The binder covered a surface of an Actinopolyspora M23 family peptidase that is formed mostly by loops, where a patch of leucine, valine and proline side chains lies among charged residues. Every structure and every effect on binding described here was predicted by computation, not measured.

Target sequence: MRGWAVALLLTLVTGAVAASGHAGPPPERSGSSSPSRSSPREPLRNPLRGPVEVLRDFRKPRDRYGPGHRGVDLLTRPRREVLAAAAGTVGHAGFVVDRHVVAINHGDGLSTTYEPVLPEVAAGQRVDRGEVIGHVTAGHPECPTKPPNTCLHWGLRDHDAYLDPLVQLRTGGVRLLPWRAAGEAGP

Starting binder sequence: GKRKFIYTDEDYDETYSIYVERYYDDDDDDYYYEIYIENDKGDKVELYVTKDFDYEIKFTPQSGDGEKFYKKVKKSIKKILKELKKLLQ

In the starting model, the binder's first strand paired with the backbone of target Val52 and Val54, while its second strand, loops and helix made further contacts. Each candidate was made from the running best, initially this design, and compared with it.

## Candidate 1

R3F+S17P+L84V ranked far lower. Binder Arg3 had formed a salt bridge with target Glu53, while binder Ser17 and Leu84 only grazed the target. Phenylalanine cannot pair with a charge, and proline may have disrupted the second strand, but the variant could not be placed reliably, so the cause remained open.

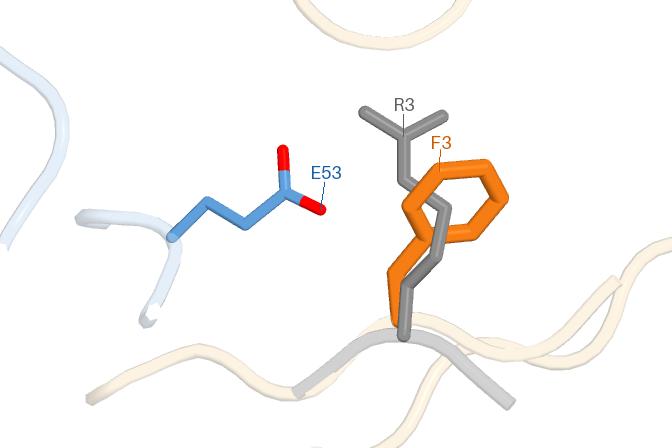
R3F near target Glu53, overlaid on the earlier pose, with the old side chain gray, the new one orange and the target blue. The close-ups each come from a single predicted structure, whose polar contacts are dashed; a bond that most other predictions lack is treated as absent in the text.

## Candidate 2

Predicted binding was much weaker with R3E+F5I. On the binder's first strand, Glu3 faced target Glu53 with a like charge in place of the salt bridge, and Ile5 touched target Pro51 whereas phenylalanine had covered Val52 and Glu53. The binder shifted, and a new salt bridge from its Lys4 to target Asp57 evidently did not compensate.

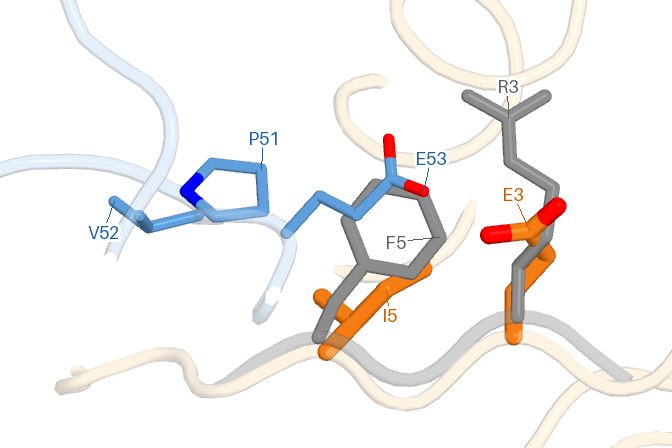
R3E and F5I with target Pro51, Val52 and Glu53.

## Candidate 3

D13Y+S17D, both in the second strand, was inferior by the score. Binder Tyr13 lay against target Glu42 and Arg129, giving up the salt bridge to the latter, while binder Asp17 gained one to target Arg170. The accompanying shift may have mattered too: binder Ile6 reached target Val54 but lost Leu74 and its hydrogen bond to Asn46.

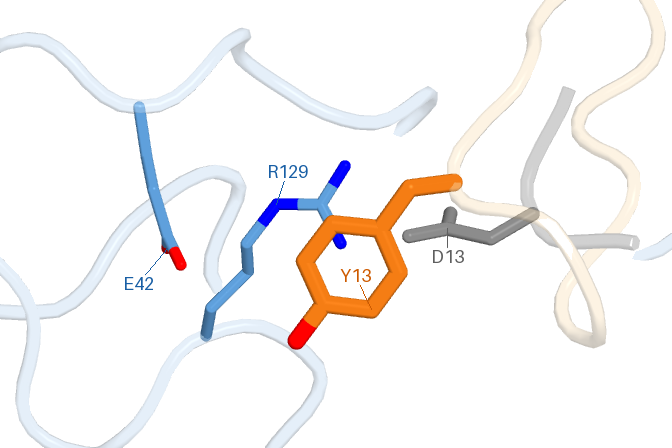
D13Y with target Glu42 and Arg129, the old binder overlaid on the new pose.

## Candidate 4

Shortening three side chains through I6V+T8S+E10D was predicted to be damaging. Binder Ser8 kept the hydrogen bond to target Asn46, and binder Asp10 the salt bridge to target Arg45. Binder Val6, however, touched only Leu166 of the target leucines, whereas isoleucine had also reached Leu74 and Leu169. Poorer hydrophobic packing is a plausible cause, although it was not isolated.

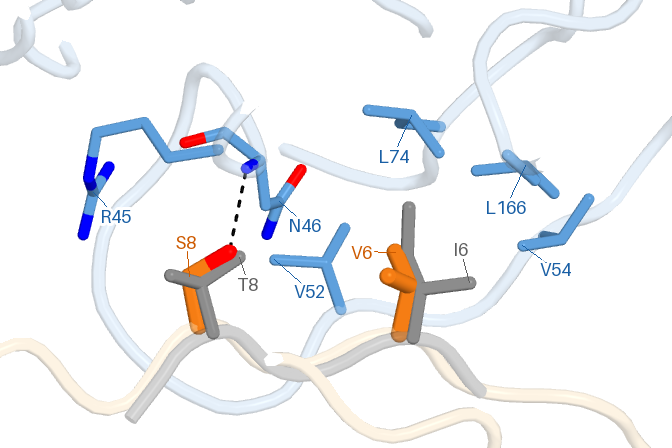
I6V and T8S with target Arg45, Asn46, Leu74 and Leu166.

## Candidate 5

The running best ranked higher than E14N+K75E. Neither binder position, in the second strand and helix respectively, had a steady target contact before or after mutation. The pose moved, but the contacts did not explain the result.

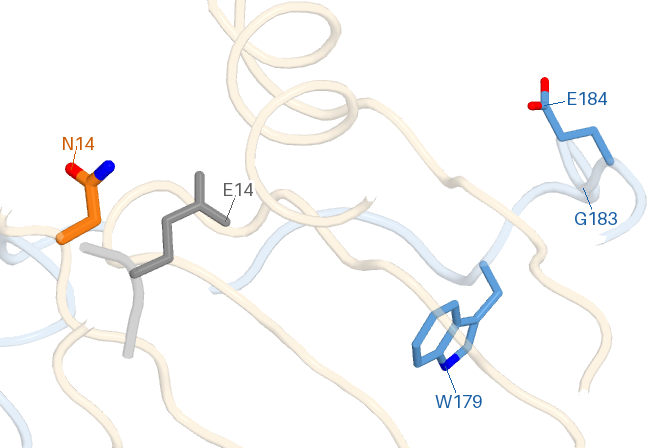
E14N with target Trp179, Gly183 and Glu184.

## Candidate 6

K4E+F5Y+Y7E was far inferior by the score. In the first strand, binder Lys4 had rested on target Leu166, binder Phe5 on target Val52 and Glu53, and binder Tyr7 on target Gly50 and Pro51. No dependable pose emerged. Losing a ring and adding negative charge near target Glu53 and Asp57 may both have contributed.

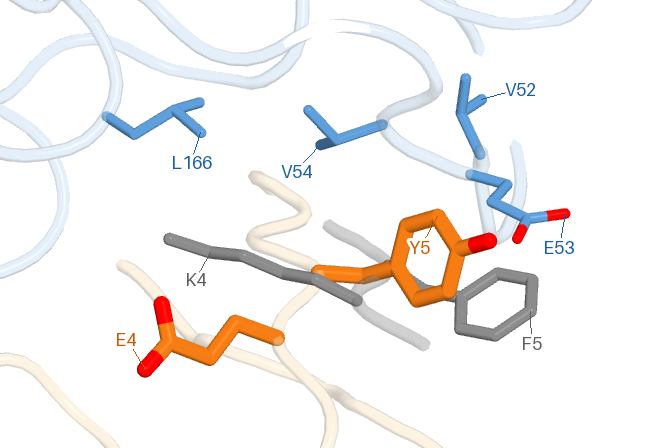
K4E and F5Y overlaid on the earlier pose, with target Val52, Glu53, Val54 and Leu166.

## Candidate 7

K4R+D40G+L87Q ranked higher and became the running best. Binder Arg4 kept the backbone hydrogen bond to target Val54 and the contact with Leu166, and now also packed against Val54. In the helix, binder Gln87 replaced nonpolar contact with target Pro51 by a hydrogen bond to its backbone. In a loop, binder Asp40 had leaned on target Arg170, whereas glycine only brushed Thr171. The added packing and hydrogen bond may have helped, but no mutation could be credited alone. All three were carried forward.

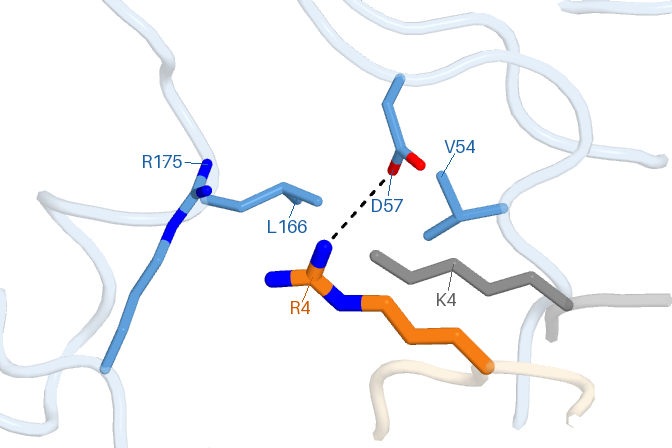
K4R with target Val54, Asp57, Leu166 and Arg175.

## Candidate 8

With F5S+Q87Y, predicted binding became much weaker. Binder Phe5 had spanned target Pro51, Val52 and Glu53, a surface too broad for serine, and tyrosine removed the amide through which binder Gln87 bonded to target Pro51. Either loss could explain why the complex was no longer modelled with confidence.

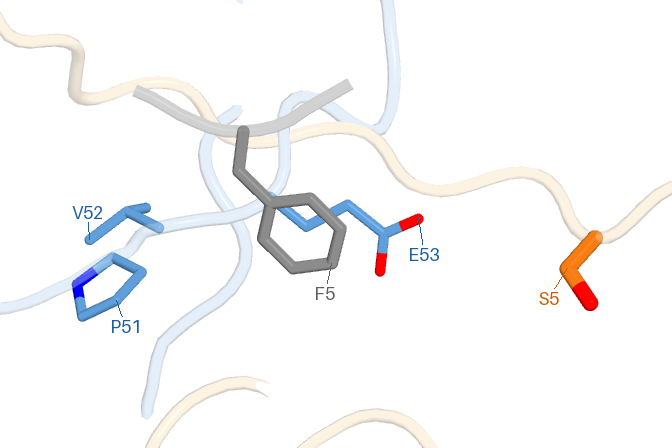
F5S overlaid on the earlier pose, with target Pro51, Val52 and Glu53.

## Candidate 9

R3W+G40E was predicted to be severely damaging. The salt bridge from binder Arg3 to target Glu53 disappeared, and in a shifted pose binder Trp3 and Tyr19 met target Leu176 and Trp179, respectively. Binder Glu40 found no steady partner. The new nonpolar contacts were apparently a poor exchange for the charge pair.

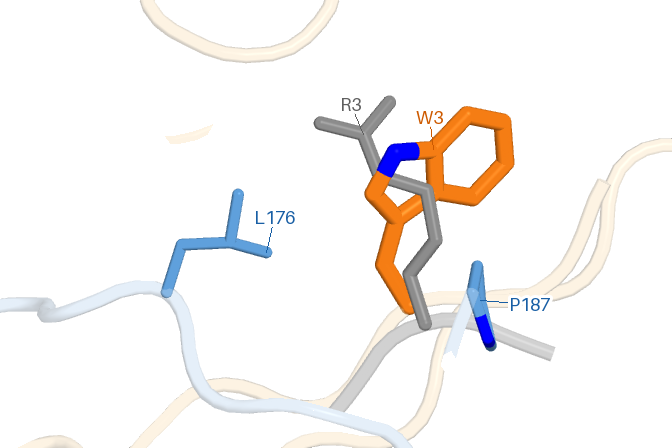
R3W with target Leu176 and Pro187, the old binder overlaid on the new pose.

## Candidate 10

E14D+Y36D+E46Y was predicted to be tolerated, ranking about level with the running best, and was not kept. Binder Asp14 came into marginal contact with target Arg170, while binder positions 36 and 46, in the third and fourth strands, still made no lasting contact. Their small part in the interface probably explains the unchanged rank.

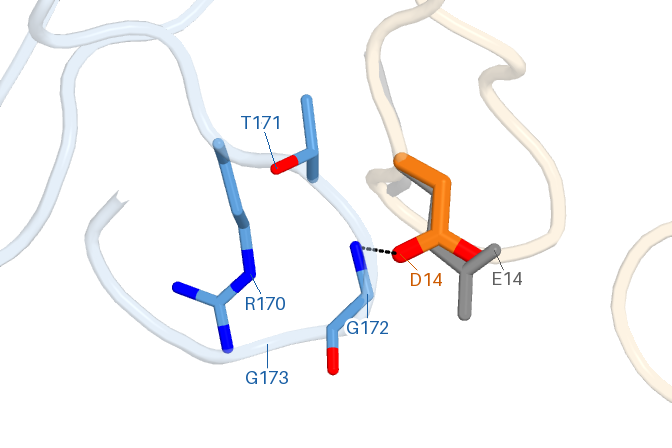
E14D with target Arg170, Thr171, Gly172 and Gly173.

## Candidate 11

A far lower rank followed R3D+F5L+I80V. Aspartate put an acid where binder Arg3 had paired with target Glu53, and leucine removed the flat ring of binder Phe5. Binder Ile80, in the helix, had only skimmed target Pro51. The variant's placement was uncertain, but charge repulsion would be consistent with candidate 2.

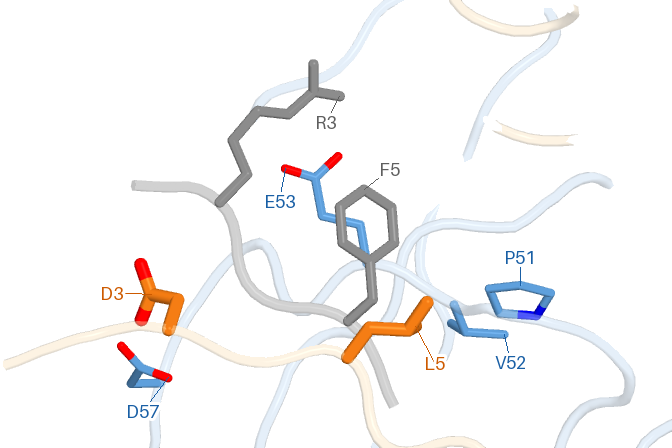
R3D and F5L overlaid on the earlier pose, with target Pro51, Val52, Glu53 and Asp57.

## Candidate 12

Y7F+T60V gave much weaker predicted binding. Binder Phe7 lay on target Gly50 and Pro51 as tyrosine had, and binder loop position 60 had no steady contact in either form. As the pose shifted, binder Leu84 left target Pro51 and binder Glu10 gained packing on target Arg45. These modest changes did not explain why removing two hydroxyl groups cost so much.

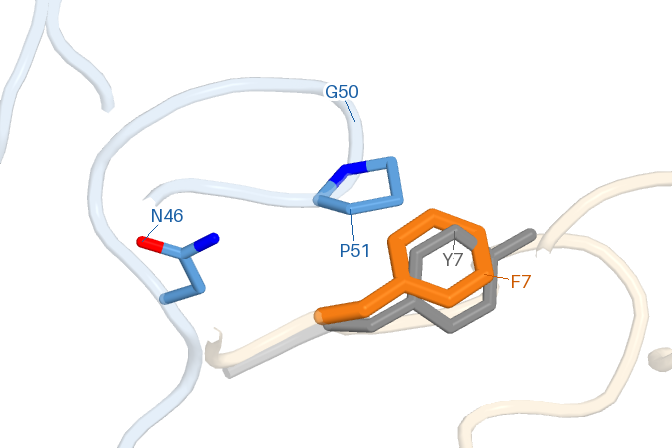
Y7F with target Asn46, Gly50 and Pro51.

## Candidate 13

By the score, E10Q+I80L+E83Y was far inferior. Glutamine removed the charge that had paired binder Glu10 with target Arg45. Binder Ile80 and Glu83 had bordered target Pro51, where the reshaped helix surface may have fitted poorly. Without a trustworthy pose, these explanations remained tentative.

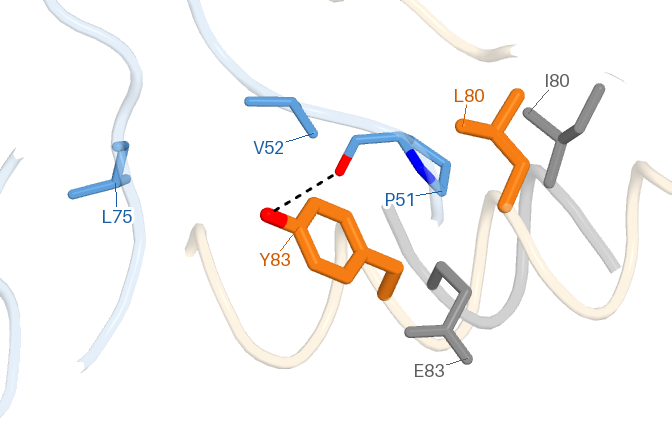
I80L and E83Y with target Pro51, Val52 and Leu75.

## Candidate 14

F5Y+T8Y ranked lower. Binder Tyr5 preserved the contacts of phenylalanine, while binder Tyr8 stayed on target Arg45 but lost threonine's hydrogen bond to the Asn46 backbone. Binder Thr15 gained a backbone bond to target Arg170, yet binder Ile6 lost target Leu74 and its own bond to Asn46. The bulky ring at position 8 may have displaced the strand.

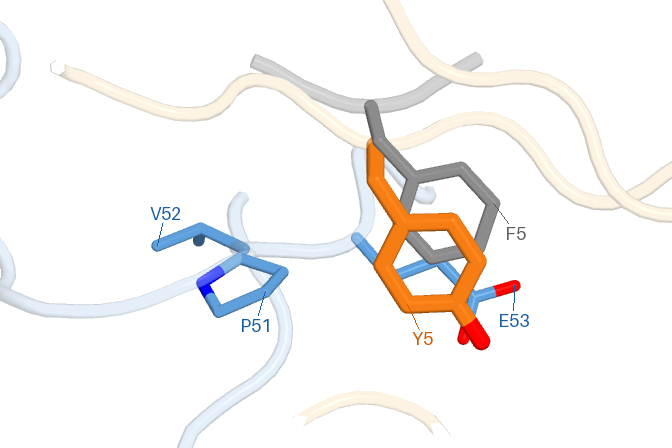
F5Y with target Pro51, Val52 and Glu53.

## Candidate 15

Predicted binding was stronger with T15N+E83D, and both mutations entered the running best. In the second strand, binder Thr15 had simply rested on target Leu169. Asparagine kept that contact and added hydrogen bonds to the backbone of target Leu44 and Leu169. Binder Asp83 touched target Pro51 as glutamate had. An amide bridging two target segments is therefore the likelier source of the gain, although the mutations were not tested separately.

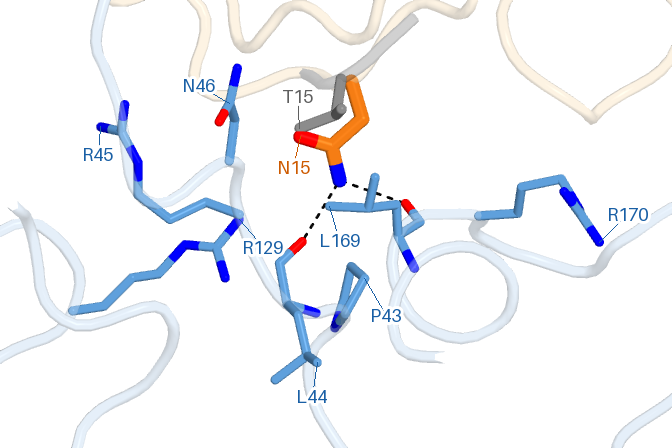
T15N with target Leu44, Asn46, Leu169 and nearby residues.

## Candidate 16

Y7E+D13N+N15G ranked far below the running best. It removed the ring of binder Tyr7 from target Gly50 and Pro51, the charge pairing binder Asp13 with target Arg129, and the amide of binder Asn15. Any relief of repulsion between binder Asp13 and target Glu42 was apparently outweighed, and the binder's position could not be resolved.

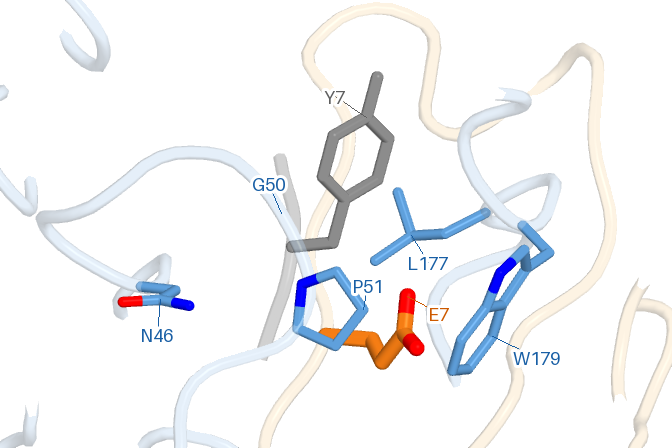
Y7E with target Asn46, Gly50 and Pro51.

## Candidate 17

R3H+I6W was predicted to be highly damaging. Histidine, mostly neutral, would poorly replace binder Arg3 opposite target Glu53. Tryptophan was probably too large for the space that binder Ile6 filled among target Leu74, Leu166 and Leu169, though no reliable pose was available to check either idea.

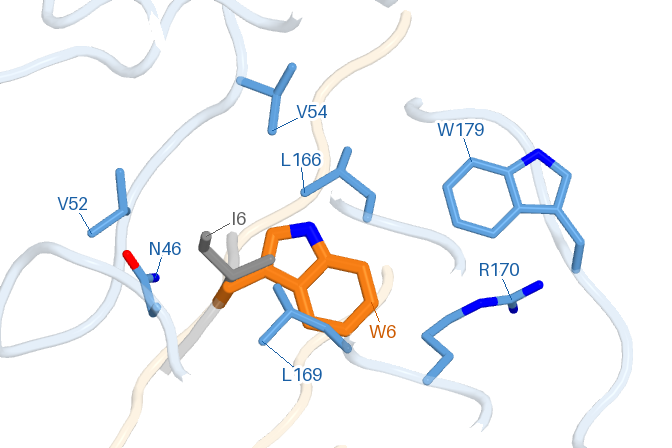
I6W with target Asn46, Val52, Val54, Leu166 and Leu169.

## Final design and target preferences

The best design overall was candidate 15, which carried K4R+T15N+D40G+E83D+L87Q, ranked higher than the start and had a confidently predicted interface.

Final binder sequence: GKRRFIYTDEDYDENYSIYVERYYDDDDDDYYYEIYIENGKGDKVELYVTKDFDYEIKFTPQSGDGEKFYKKVKKSIKKILKDLKKQLQ

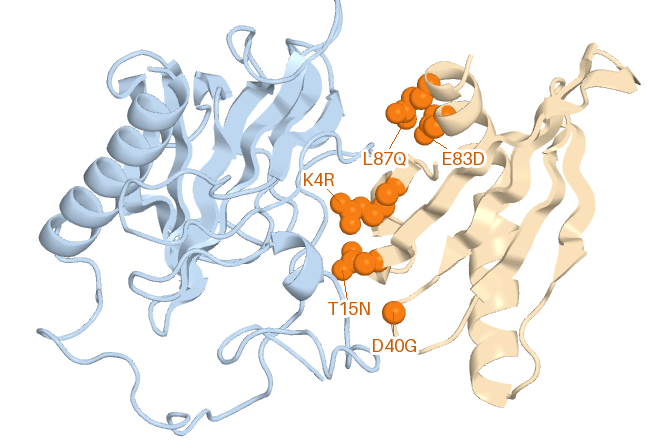
The final complex, with the target pale blue, the binder pale orange and side chains that differ from the start as orange spheres.

The predictions favored a binder strand paired with the backbone of target Val52 and Val54. Along it, they favored a positive charge at position 3 for target Glu53, aromatic rings at 5 and 7 over target Gly50 to Glu53, isoleucine at 6 for the leucine patch, and a small hydroxyl side chain at 8 for target Asn46. Acids at binder positions 10 and 13 complemented target Arg45 and Arg129.

Gains came with amides at binder positions 15 and 87 that bonded to the target backbone, and with binder Arg4, which paired with target Asp57 in the final model. Because mutations came in groups, these preferences are inferences. The predictions disfavored candidates that replaced binder Arg3, removed either ring, resized binder Ile6 or put bulk at position 8, and even conservative changes such as Y7F+T60V could be costly.